Researcher: The target is a PIN domain-containing protein from Pseudomonadota: MRVILDTNILLSGLLSPCGLPARLIDAWLDRRFVLVSHPIQIDEFRTVSRRDKIRNLVRPSEAGRLVNQIAALAEMPSRLPQVQRSRDPRDDFLLALCEAGSADRLVTGDKDDLLSLRHHGASRIVTAATFAKEIDL

The starting binder is a nanobody: QVKLEESGGGLVQAGRSLRLSCAASEHISSFEAMGWFRQAPGKERESVAVIFSSDGGASYADSVKGRFTISRDNAKKTLYLQMNSLKPEDTAVYYCAAILDLVKEEISWGQGTQVTVSS

Computed backbone of the complex, before any changes:
Amino acid sequence: MRVILDTNILLSGLLSPCGLPARLIDAWLDRRFVLVSHPIQIDEFRTVSRRDKIRNLVRPSEAGRLVNQIAALAEMPSRLPQVQRSRDPRDDFLLALCEAGSADRLVTGDKDDLLSLRHHGASRIVTAATFAKEIDL
Amino acid sequence: QVKLEESGGGLVQAGRSLRLSCAASEHISSFEAMGWFRQAPGKERESVAVIFSSDGGASYADSVKGRFTISRDNAKKTLYLQMNSLKPEDTAVYYCAAILDLVKEEISWGQGTQVTVSS
């Protein structure tokens, strides 16, 4: 199964080591699914993790380690199609990544913009809780 | 901006309990997560307990697991931390946080409430 984790899900995994987002990251590292990512997402994650307000919530060393793991282990399609399905370029990037990476799932908490779409092509857009249940986590 | 107001801190003997409250100015079901964080003198702020809106699931630091319970009351817009079997190492300023969106930096913090646990 090929899965995109929204950048907020990745950051939330570092808020608490025992929370559901962290357990999804651990499931990925245990090879329960293939993570699809892109240098654009890695750059966004790195930039956000270095902001002063975020450093109070997320340890820089743990963010750096996760960046290195994603860069080394995730599948990274090289070419993204043009997608204009939302008002937010960040959401359109994730939808483009769904296409380029042939993602089966996009995992996000964005109820109004992404979850309301329910799917993008063959990619289902689901919450972390729904996805965790699907993989018996 | 979401406003958060902590209460319930104080001085308490080891082995006793405290309950912290955090009143929010907005519906707490709309946040991605809420949590309790603490900072002891000379130390970095650390996560204590986080509750995620996606599944209502709670997560705890290993040092407090089994002793602390995070909960929320959506009708009262309030987050709670029940702290049982308190230890001197739990002494810190406790902060409530509401997280709407980490990428957009939509994070609100309370002013903090002091918890002091004496031997």

Where do they meet?

Modeller: The nanobody's CDR3 lies against target Asn8, a hydrophobic patch of Leu11, Leu15, Ile54 and Leu57, and the charged Arg51 and Asp88. CDR2 covers the target's stretch from Leu15 to Pro21. Numbering is sequential along each chain, not an antibody scheme. All structures and binding effects here are computed, and none has been tested experimentally.

Researcher: Binder Phe52, in CDR2, rests against target Leu15, Gly19 and Pro21. What does Phe52Leu do?

Modeller: Computed binding goes up, making this mutant the incumbent, the design to beat. Leu52 touches target Ser16 and Pro21, and binder Asp55 gains a hydrogen bond to the backbone of target Leu20, though binder Glu32 loses one to target Ser12. The smaller side chain may let CDR2 settle more comfortably.

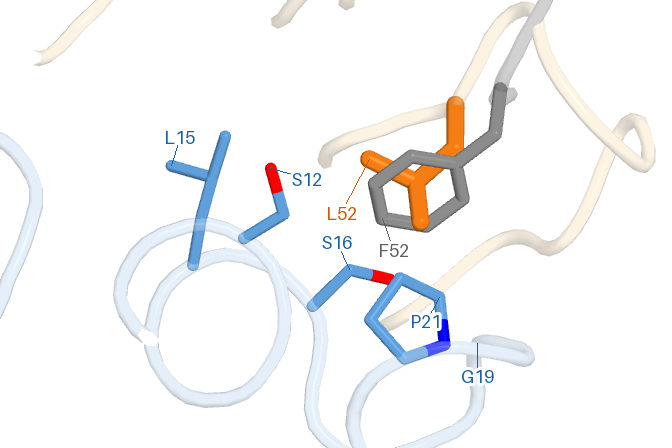
Phe52Leu near target Leu15, Ser16 and Pro21, with the old side chain gray, the new one orange and target residues blue. Here and below, any dashes link polar atoms that lie close in one sampled model; some don't hold up in repeat predictions, and the text doesn't count them.

Researcher: How about Ala58Thr + Leu102Phe + Ile107Tyr? Ala58 grazes target Ser16 and Cys18. In CDR3, Leu102 touches target Leu11 and bonds through its backbone to Asn8, while Ile107 skims target Lys53, Ile54 and Leu57.

Modeller: Predicted affinity is higher, and all three are kept. The pose shifts. Phe102 reaches target Leu11, Leu15 and Ile54 and adds a backbone bond to Arg51, Tyr107 lies against target Lys53, and Thr58 only brushes target Leu15. Fuller hydrophobic coverage may help, but no single mutation can take the credit.

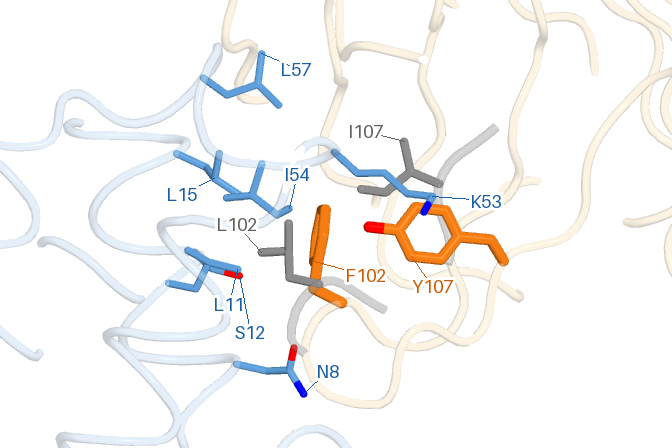
Leu102Phe and Ile107Tyr near target Leu11, Leu15, Lys53 and Ile54.

Researcher: Glu32, in CDR1, now touches target Asn8, and Tyr107 touches target Lys53. What about Glu32Leu + Tyr107Phe?

Modeller: Computed binding is about the same, so the incumbent stays. Both replacements keep those contacts, suggesting that neither the carboxylate nor the hydroxyl is essential.

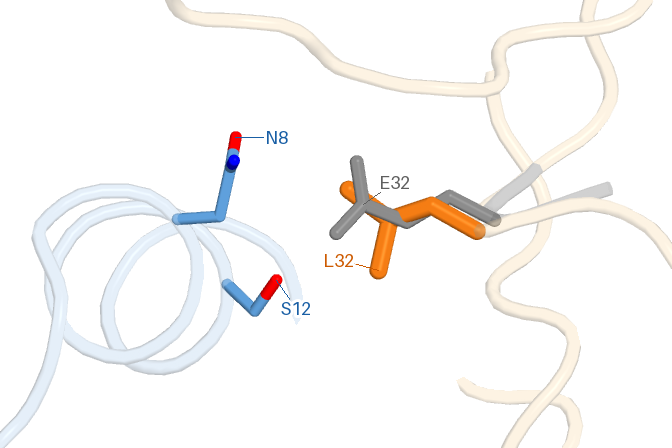
Glu32Leu near target Asn8 and Ser12.

Researcher: And Phe102Leu alone? The ring contacts target Leu11, Leu15 and Ile54.

Modeller: Predicted affinity hardly moves, and Phe102 stays. Leucine keeps target Leu11 and the backbone bond to Arg51, but loses Leu15, Ile54 and the bond to Asn8. Evidently either hydrophobic residue can serve here, which cautions against crediting the earlier gain to the ring.

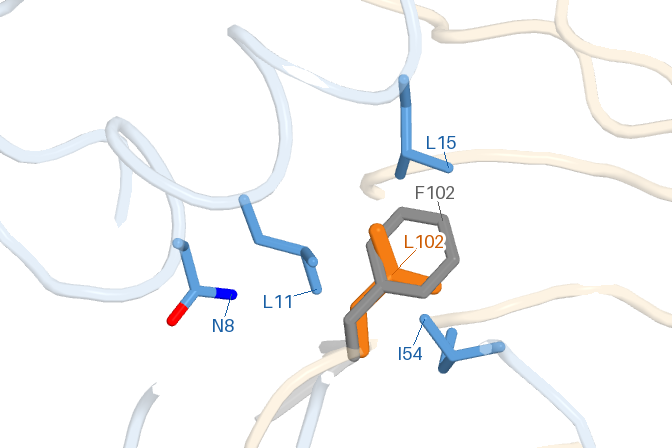
Phe102Leu near target Asn8, Leu11, Leu15 and Ile54.

Researcher: Take Glu32Leu + Leu100Tyr + Tyr107Thr. Glu32 and Tyr107 meet target Asn8 and Lys53, while Leu100 has no lasting partner.

Modeller: There is no clear change in computed binding, and none is kept. Leu32 still touches target Asn8, Tyr100 finds no partner, and Thr107 hydrogen-bonds to target Lys53. That polar contact may stand in for the ring.

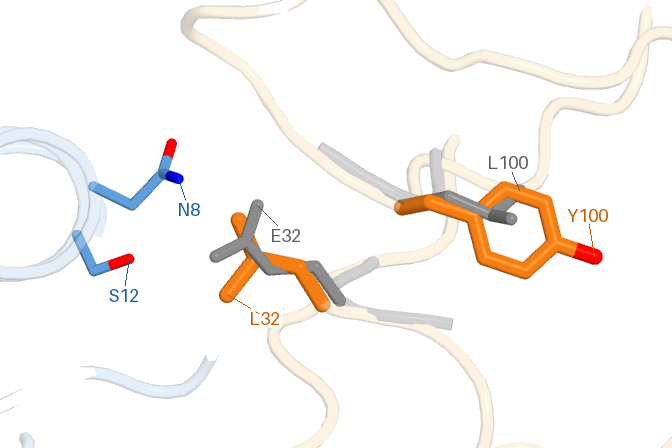
Glu32Leu and Leu100Tyr, with target Asn8 and Ser12.

Researcher: Glu105, in CDR3, forms a salt bridge with target Arg51, and Tyr107 leans on target Lys53. What follows from Glu105Asp + Tyr107Ile?

Modeller: The pair is predicted to impair binding and is dropped. Asp105 still touches target Arg51 but bridges to Lys53, which Ile107 also touches. Binder Ser59 loses contact with target Leu57. These modest changes don't reveal which mutation is responsible.

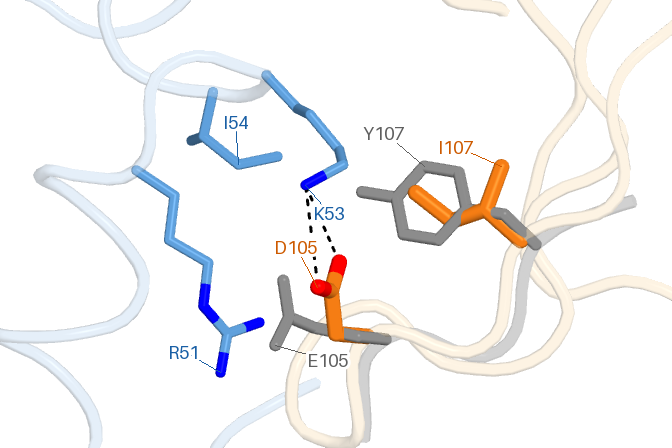
Glu105Asp and Tyr107Ile near target Arg51, Lys53 and Ile54.

Researcher: What of Glu32Met + Gly57Arg + Asp101Val? Glu32 touches target Asn8, Gly57 grazes target Ser16, and Asp101 hydrogen-bonds to target Asn8 close to the like-charged Asp110.

Modeller: Computed binding goes down sharply, so the incumbent holds. Met32 touches target Ser12, and Val101 cannot make the side-chain bond to target Asn8. Arg57 bonds to the target backbone but approaches target Arg59. The pose shifts, breaking framework bonds to target Lys53 and Asn56. Bulk, repulsion and the missing Asn8 bond could all contribute.

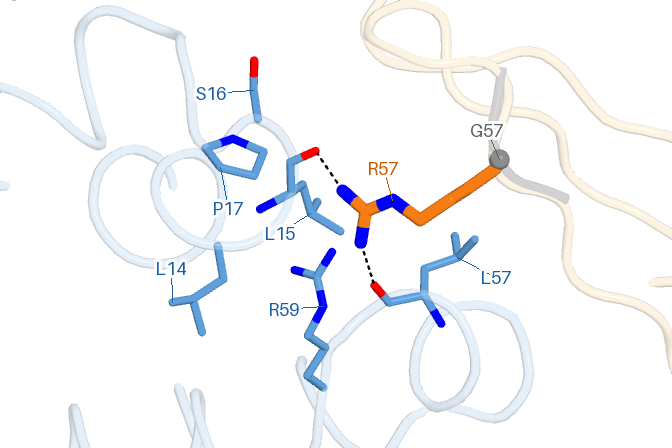
Gly57Arg near target Leu15, Ser16, Leu57 and Arg59, with the old binder laid onto the new pose.

Researcher: Consider Gly57Lys + Phe102Leu + Tyr107Trp. The old residues respectively skim target Ser16, cover the target's hydrophobic patch and touch target Lys53.

Modeller: Predicted affinity is much lower, and the mutant is discarded. Lys57 makes only glancing contacts, Leu102 loses target Ile54, and Trp107 picks it up. Binder Ser59 loses its backbone bond partner, target Leu57. Since Phe102Leu alone was neutral, suspicion falls on the bulky tryptophan or another long, positive residue at 57.

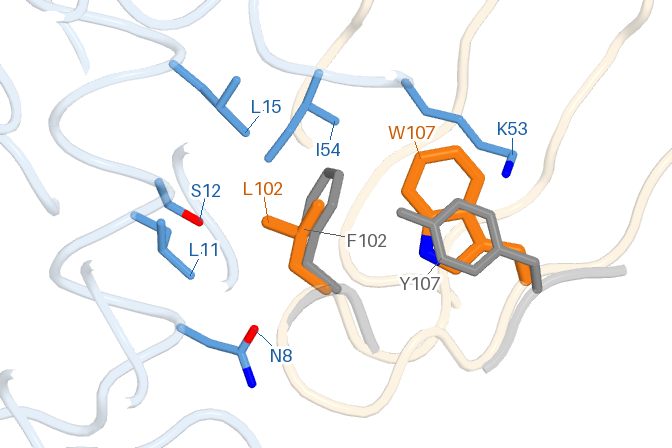
Phe102Leu and Tyr107Trp near target Leu11, Leu15, Lys53 and Ile54.

Researcher: And Val50Gly + Asp101Lys + Phe102Tyr? Val50, in CDR2, touches target Leu57, Asp101 bonds to target Asn8, and Phe102 sits on the hydrophobic patch.

Modeller: These are predicted to impair binding severely and are not kept. The mutant has no reliable bound arrangement, so new contacts can't be read. Removing a hydrophobic side chain, reversing a charge and adding a hydroxyl by the patch are all possible causes.

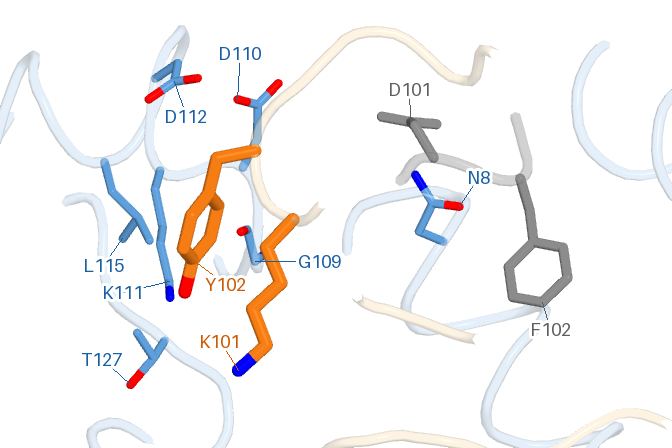
Phe102Tyr and Asp101Lys near target Asn8 and Asp110, with the mutant laid onto the earlier design's pose.

Researcher: Ser59, in CDR2, touches target Leu15 and bonds to the backbone of target Leu57. Glu105 bridges to target Arg51, and Glu106 to target Arg90, near Asp88. How does Ser59Met + Glu105Asp + Glu106Arg fare?

Modeller: Computed binding goes down, leaving the incumbent in place. Met59 touches both leucines without the hydrogen bond. Asp105 bridges to target Arg51 and Lys53, but Arg106 has no steady partner. Losing the polar links at 59 and 106 plausibly outweighs the extra bridge.

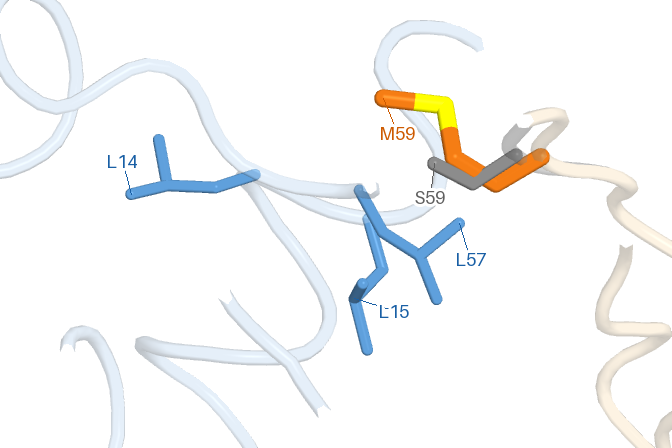
Ser59Met near target Leu14, Leu15 and Leu57.

Researcher: What about Val103Thr + Glu106Lys + Tyr107Glu? Val103 nestles among target Thr7, Asn8, Glu44 and Val48, with backbone bonds to Asn8 and Arg51. Glu106 pairs with target Arg90, and Tyr107 touches target Lys53.

Modeller: Predicted affinity is lower, and none carries forward. Thr103 retains only target Thr7 and Glu44, losing both backbone bonds, and Lys106 loses the bridge. Glu107 gains one to target Arg51, apparently too little to compensate.

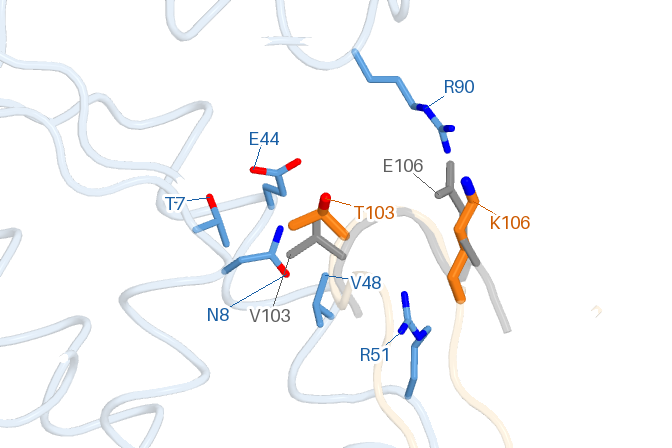
Val103Thr and Glu106Lys near target Thr7, Asn8, Glu44, Val48 and Arg90.

Researcher: Leu100 has no steady contact, and Glu105 bridges to target Arg51. What does Leu100Lys + Glu105Asp give?

Modeller: It is predicted to improve binding and becomes the incumbent. Lys100 forms a salt bridge with target Asp112, while Asp105 moves its bridge to target Lys53. The new charge pair is a plausible source, though neither mutation appears alone. Glu105Asp also featured in two weaker mutants, so its companions seem to matter.

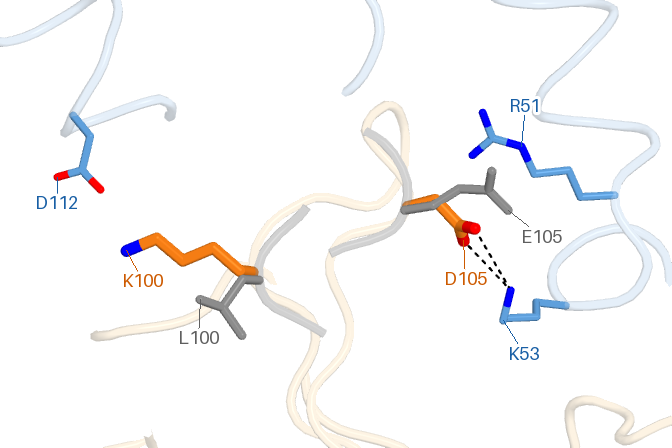
Glu105Asp and Leu100Lys near target Arg51, Lys53 and Asp112.

Researcher: Now Ser59Arg + Phe102Asn + Tyr107Glu. Ser59 bonds to the backbone of target Leu15 and Leu57, Phe102 covers the hydrophobic patch, and Tyr107 touches target Lys53.

Modeller: Computed binding goes down a long way, and the incumbent stands. Binder Arg59 bridges to target Glu62 but nears the target's own Arg59, and Glu107 bridges to target Lys53. Asn102 loses target Leu15, Ile54 and the Asn8 bond. New salt bridges probably cannot offset that repulsion and a polar group on a greasy surface.

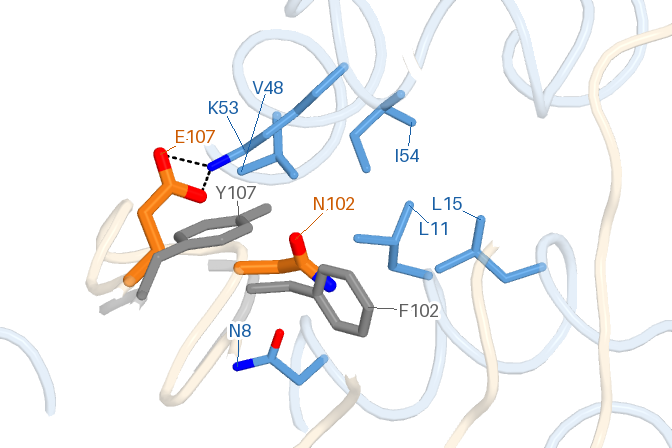
Phe102Asn and Tyr107Glu near target Leu11, Leu15, Lys53 and Ile54.

Researcher: Asp101 hydrogen-bonds to target Asn8, close to target Asp110. What does Asp101Ser do?

Modeller: Predicted affinity is essentially unchanged, so Asp101 stays. Serine keeps the hydrogen bond and removes the like-charge pairing. The negative charge seems neither necessary nor very costly.

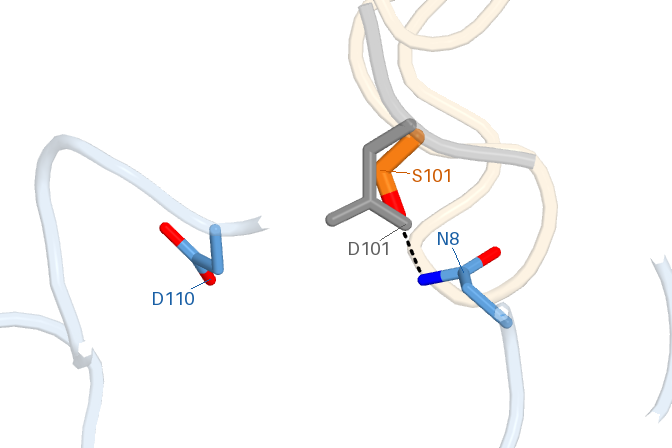
Asp101Ser near target Asn8 and Asp110.

Researcher: And Ser30Arg, at a CDR1 position with no stable target contact?

Modeller: Computed binding stays level, and the mutation isn't kept. Arginine finds no partner either, probably because it lies too far away.

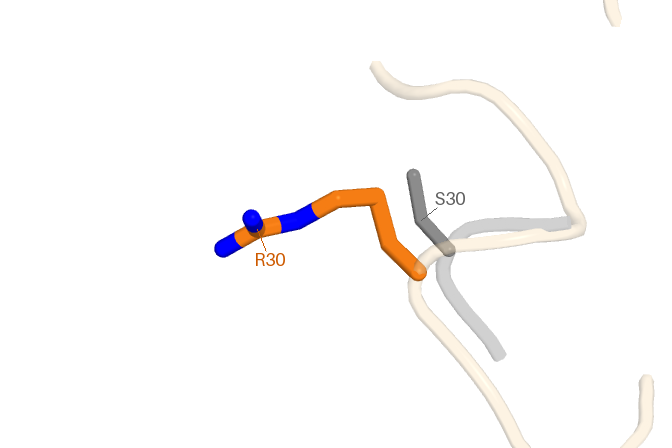
Ser30Arg, with no target residue close enough to draw.

Researcher: What about Glu32Tyr + Gly57Ser + Lys100Arg? Glu32 hydrogen-bonds to target Asn8, Gly57 grazes target Ser16, and Lys100 bridges to target Asp112.

Modeller: Predicted affinity is higher, and all three join the incumbent. Tyr32 lies against target Asn8 and bonds to its backbone and to Ser12. Ser57 adds a hydrogen bond to target Ser16. Arg100 has no steady contact, so the Asp112 bridge is dispensable here. The new hydrogen bonds are the likeliest explanation, though their shares can't be separated.

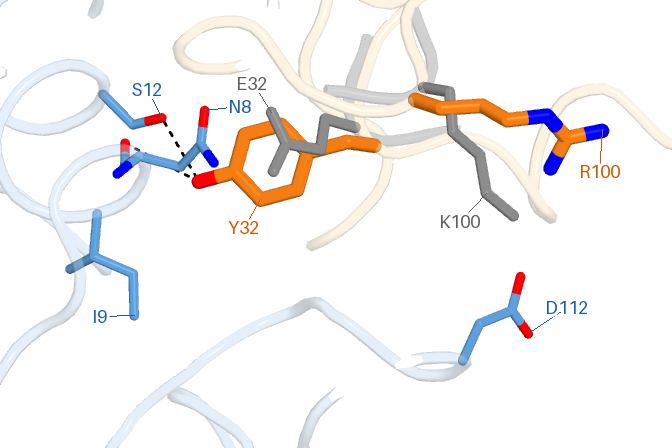
Glu32Tyr and Lys100Arg near target Asn8, Ser12 and Asp112.

Researcher: In CDR2, Leu52 now just brushes target Ser12, Asp55 bonds to the backbone of target Leu20, and Ser57 to target Ser16. How about Leu52Gly + Asp55Thr + Ser57His?

Modeller: Computed binding goes down steeply, and all are rejected. Gly52 grazes target Ser16, Thr55 touches target Gly19, and His57 meets target Ser16 and Cys18. Both CDR2 hydrogen bonds vanish, as do those from binder Tyr32 to target Asn8 and Ser12. The disturbance seems to spread beyond the mutated loop.

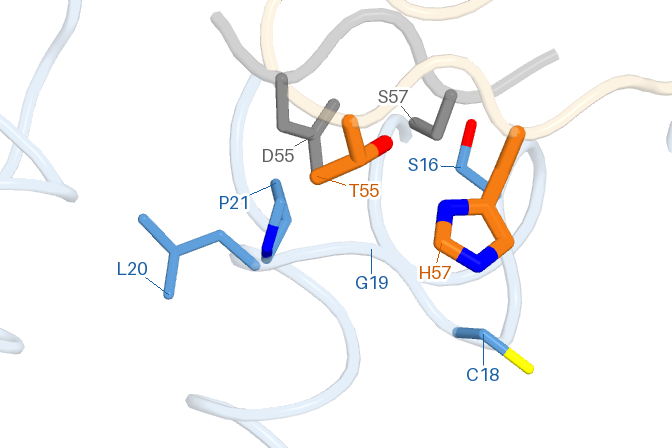
Asp55Thr and Ser57His near target Ser16, Cys18, Gly19 and Leu20.

Researcher: And Tyr32Glu + Phe102Leu? Tyr32 bonds to target Asn8 and Ser12, and Phe102 touches target Leu11, Leu15 and Ile54.

Modeller: This is predicted to impair binding, so the incumbent remains. Glu32 bonds to target Asn8 but not Ser12. Leu102 loses target Leu15 and Ile54, and both it and Val103 lose backbone bonds to Asn8. Phe102Leu was neutral in an earlier background, which points toward the loss of Tyr32 without proving it.

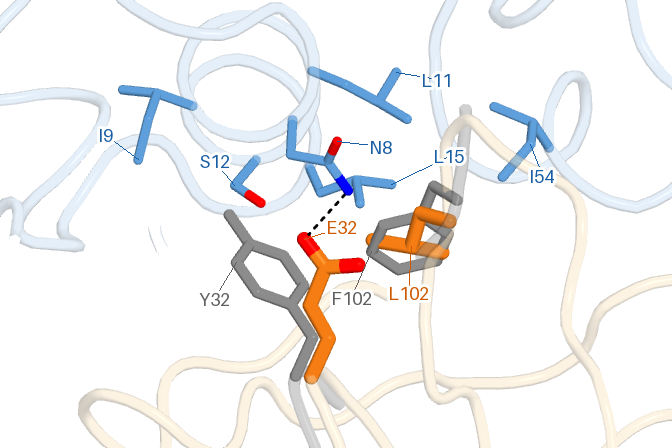
Phe102Leu and Tyr32Glu near target Asn8, Leu11, Ser12 and Leu15.

Researcher: Which design comes out best overall?

Modeller: Its predicted affinity is far higher than the starting nanobody's, and its interface is confidently modelled. It carries Glu32Tyr + Phe52Leu + Gly57Ser + Ala58Thr + Leu100Arg + Leu102Phe + Glu105Asp + Ile107Tyr: QVKLEESGGGLVQAGRSLRLSCAASEHISSFYAMGWFRQAPGKERESVAVILSSDGSTSYADSVKGRFTISRDNAKKTLYLQMNSLKPEDTAVYYCAAIRDFVKDEYSWGQGTQVTVSS

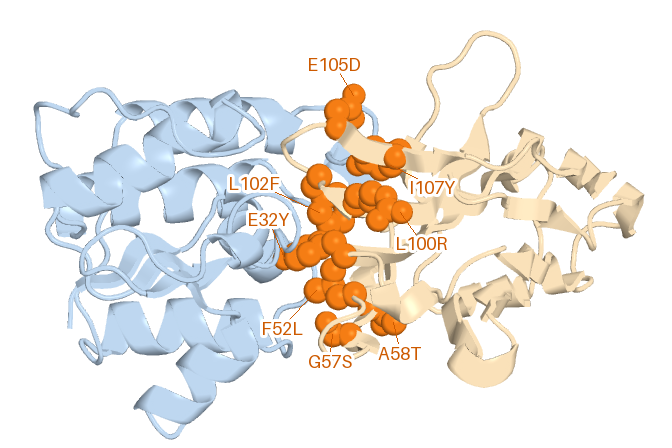
The final complex, with the target pale blue, the binder pale orange and side chains that differ from the start as orange spheres.

Researcher: So what does this target want from a binder?

Modeller: The predictions favor a hydrophobic CDR3 tip: phenylalanine or leucine at 102 by target Leu11, and valine at 103, with backbone bonds to target Asn8 and Arg51. They favor hydrogen bonding alongside it, from Tyr32 to target Asn8 and Ser12 and from aspartate or serine at 101 to Asn8.

In CDR2, they favor leucine over phenylalanine at 52, and small polar Asp55, Ser57 and Ser59 along the target's Leu15 to Leu20 stretch. Binder Val50 and Ser47 cover target Leu57, and Tyr107 lies against target Lys53, though 107 tolerates some variety.

Charges pair up around the edge. Binder Lys104, never varied, meets target Asp88, Asp91, Asp110 and Asp113, while binder Asp105 and Glu106 meet target Lys53 and Arg90.

The predictions argue against bulky residues at 57 or 59, polar replacements at 102 or 103, valine or lysine at 101, and positive charge at 106. Those warnings all come from combined mutations, so each is an inference.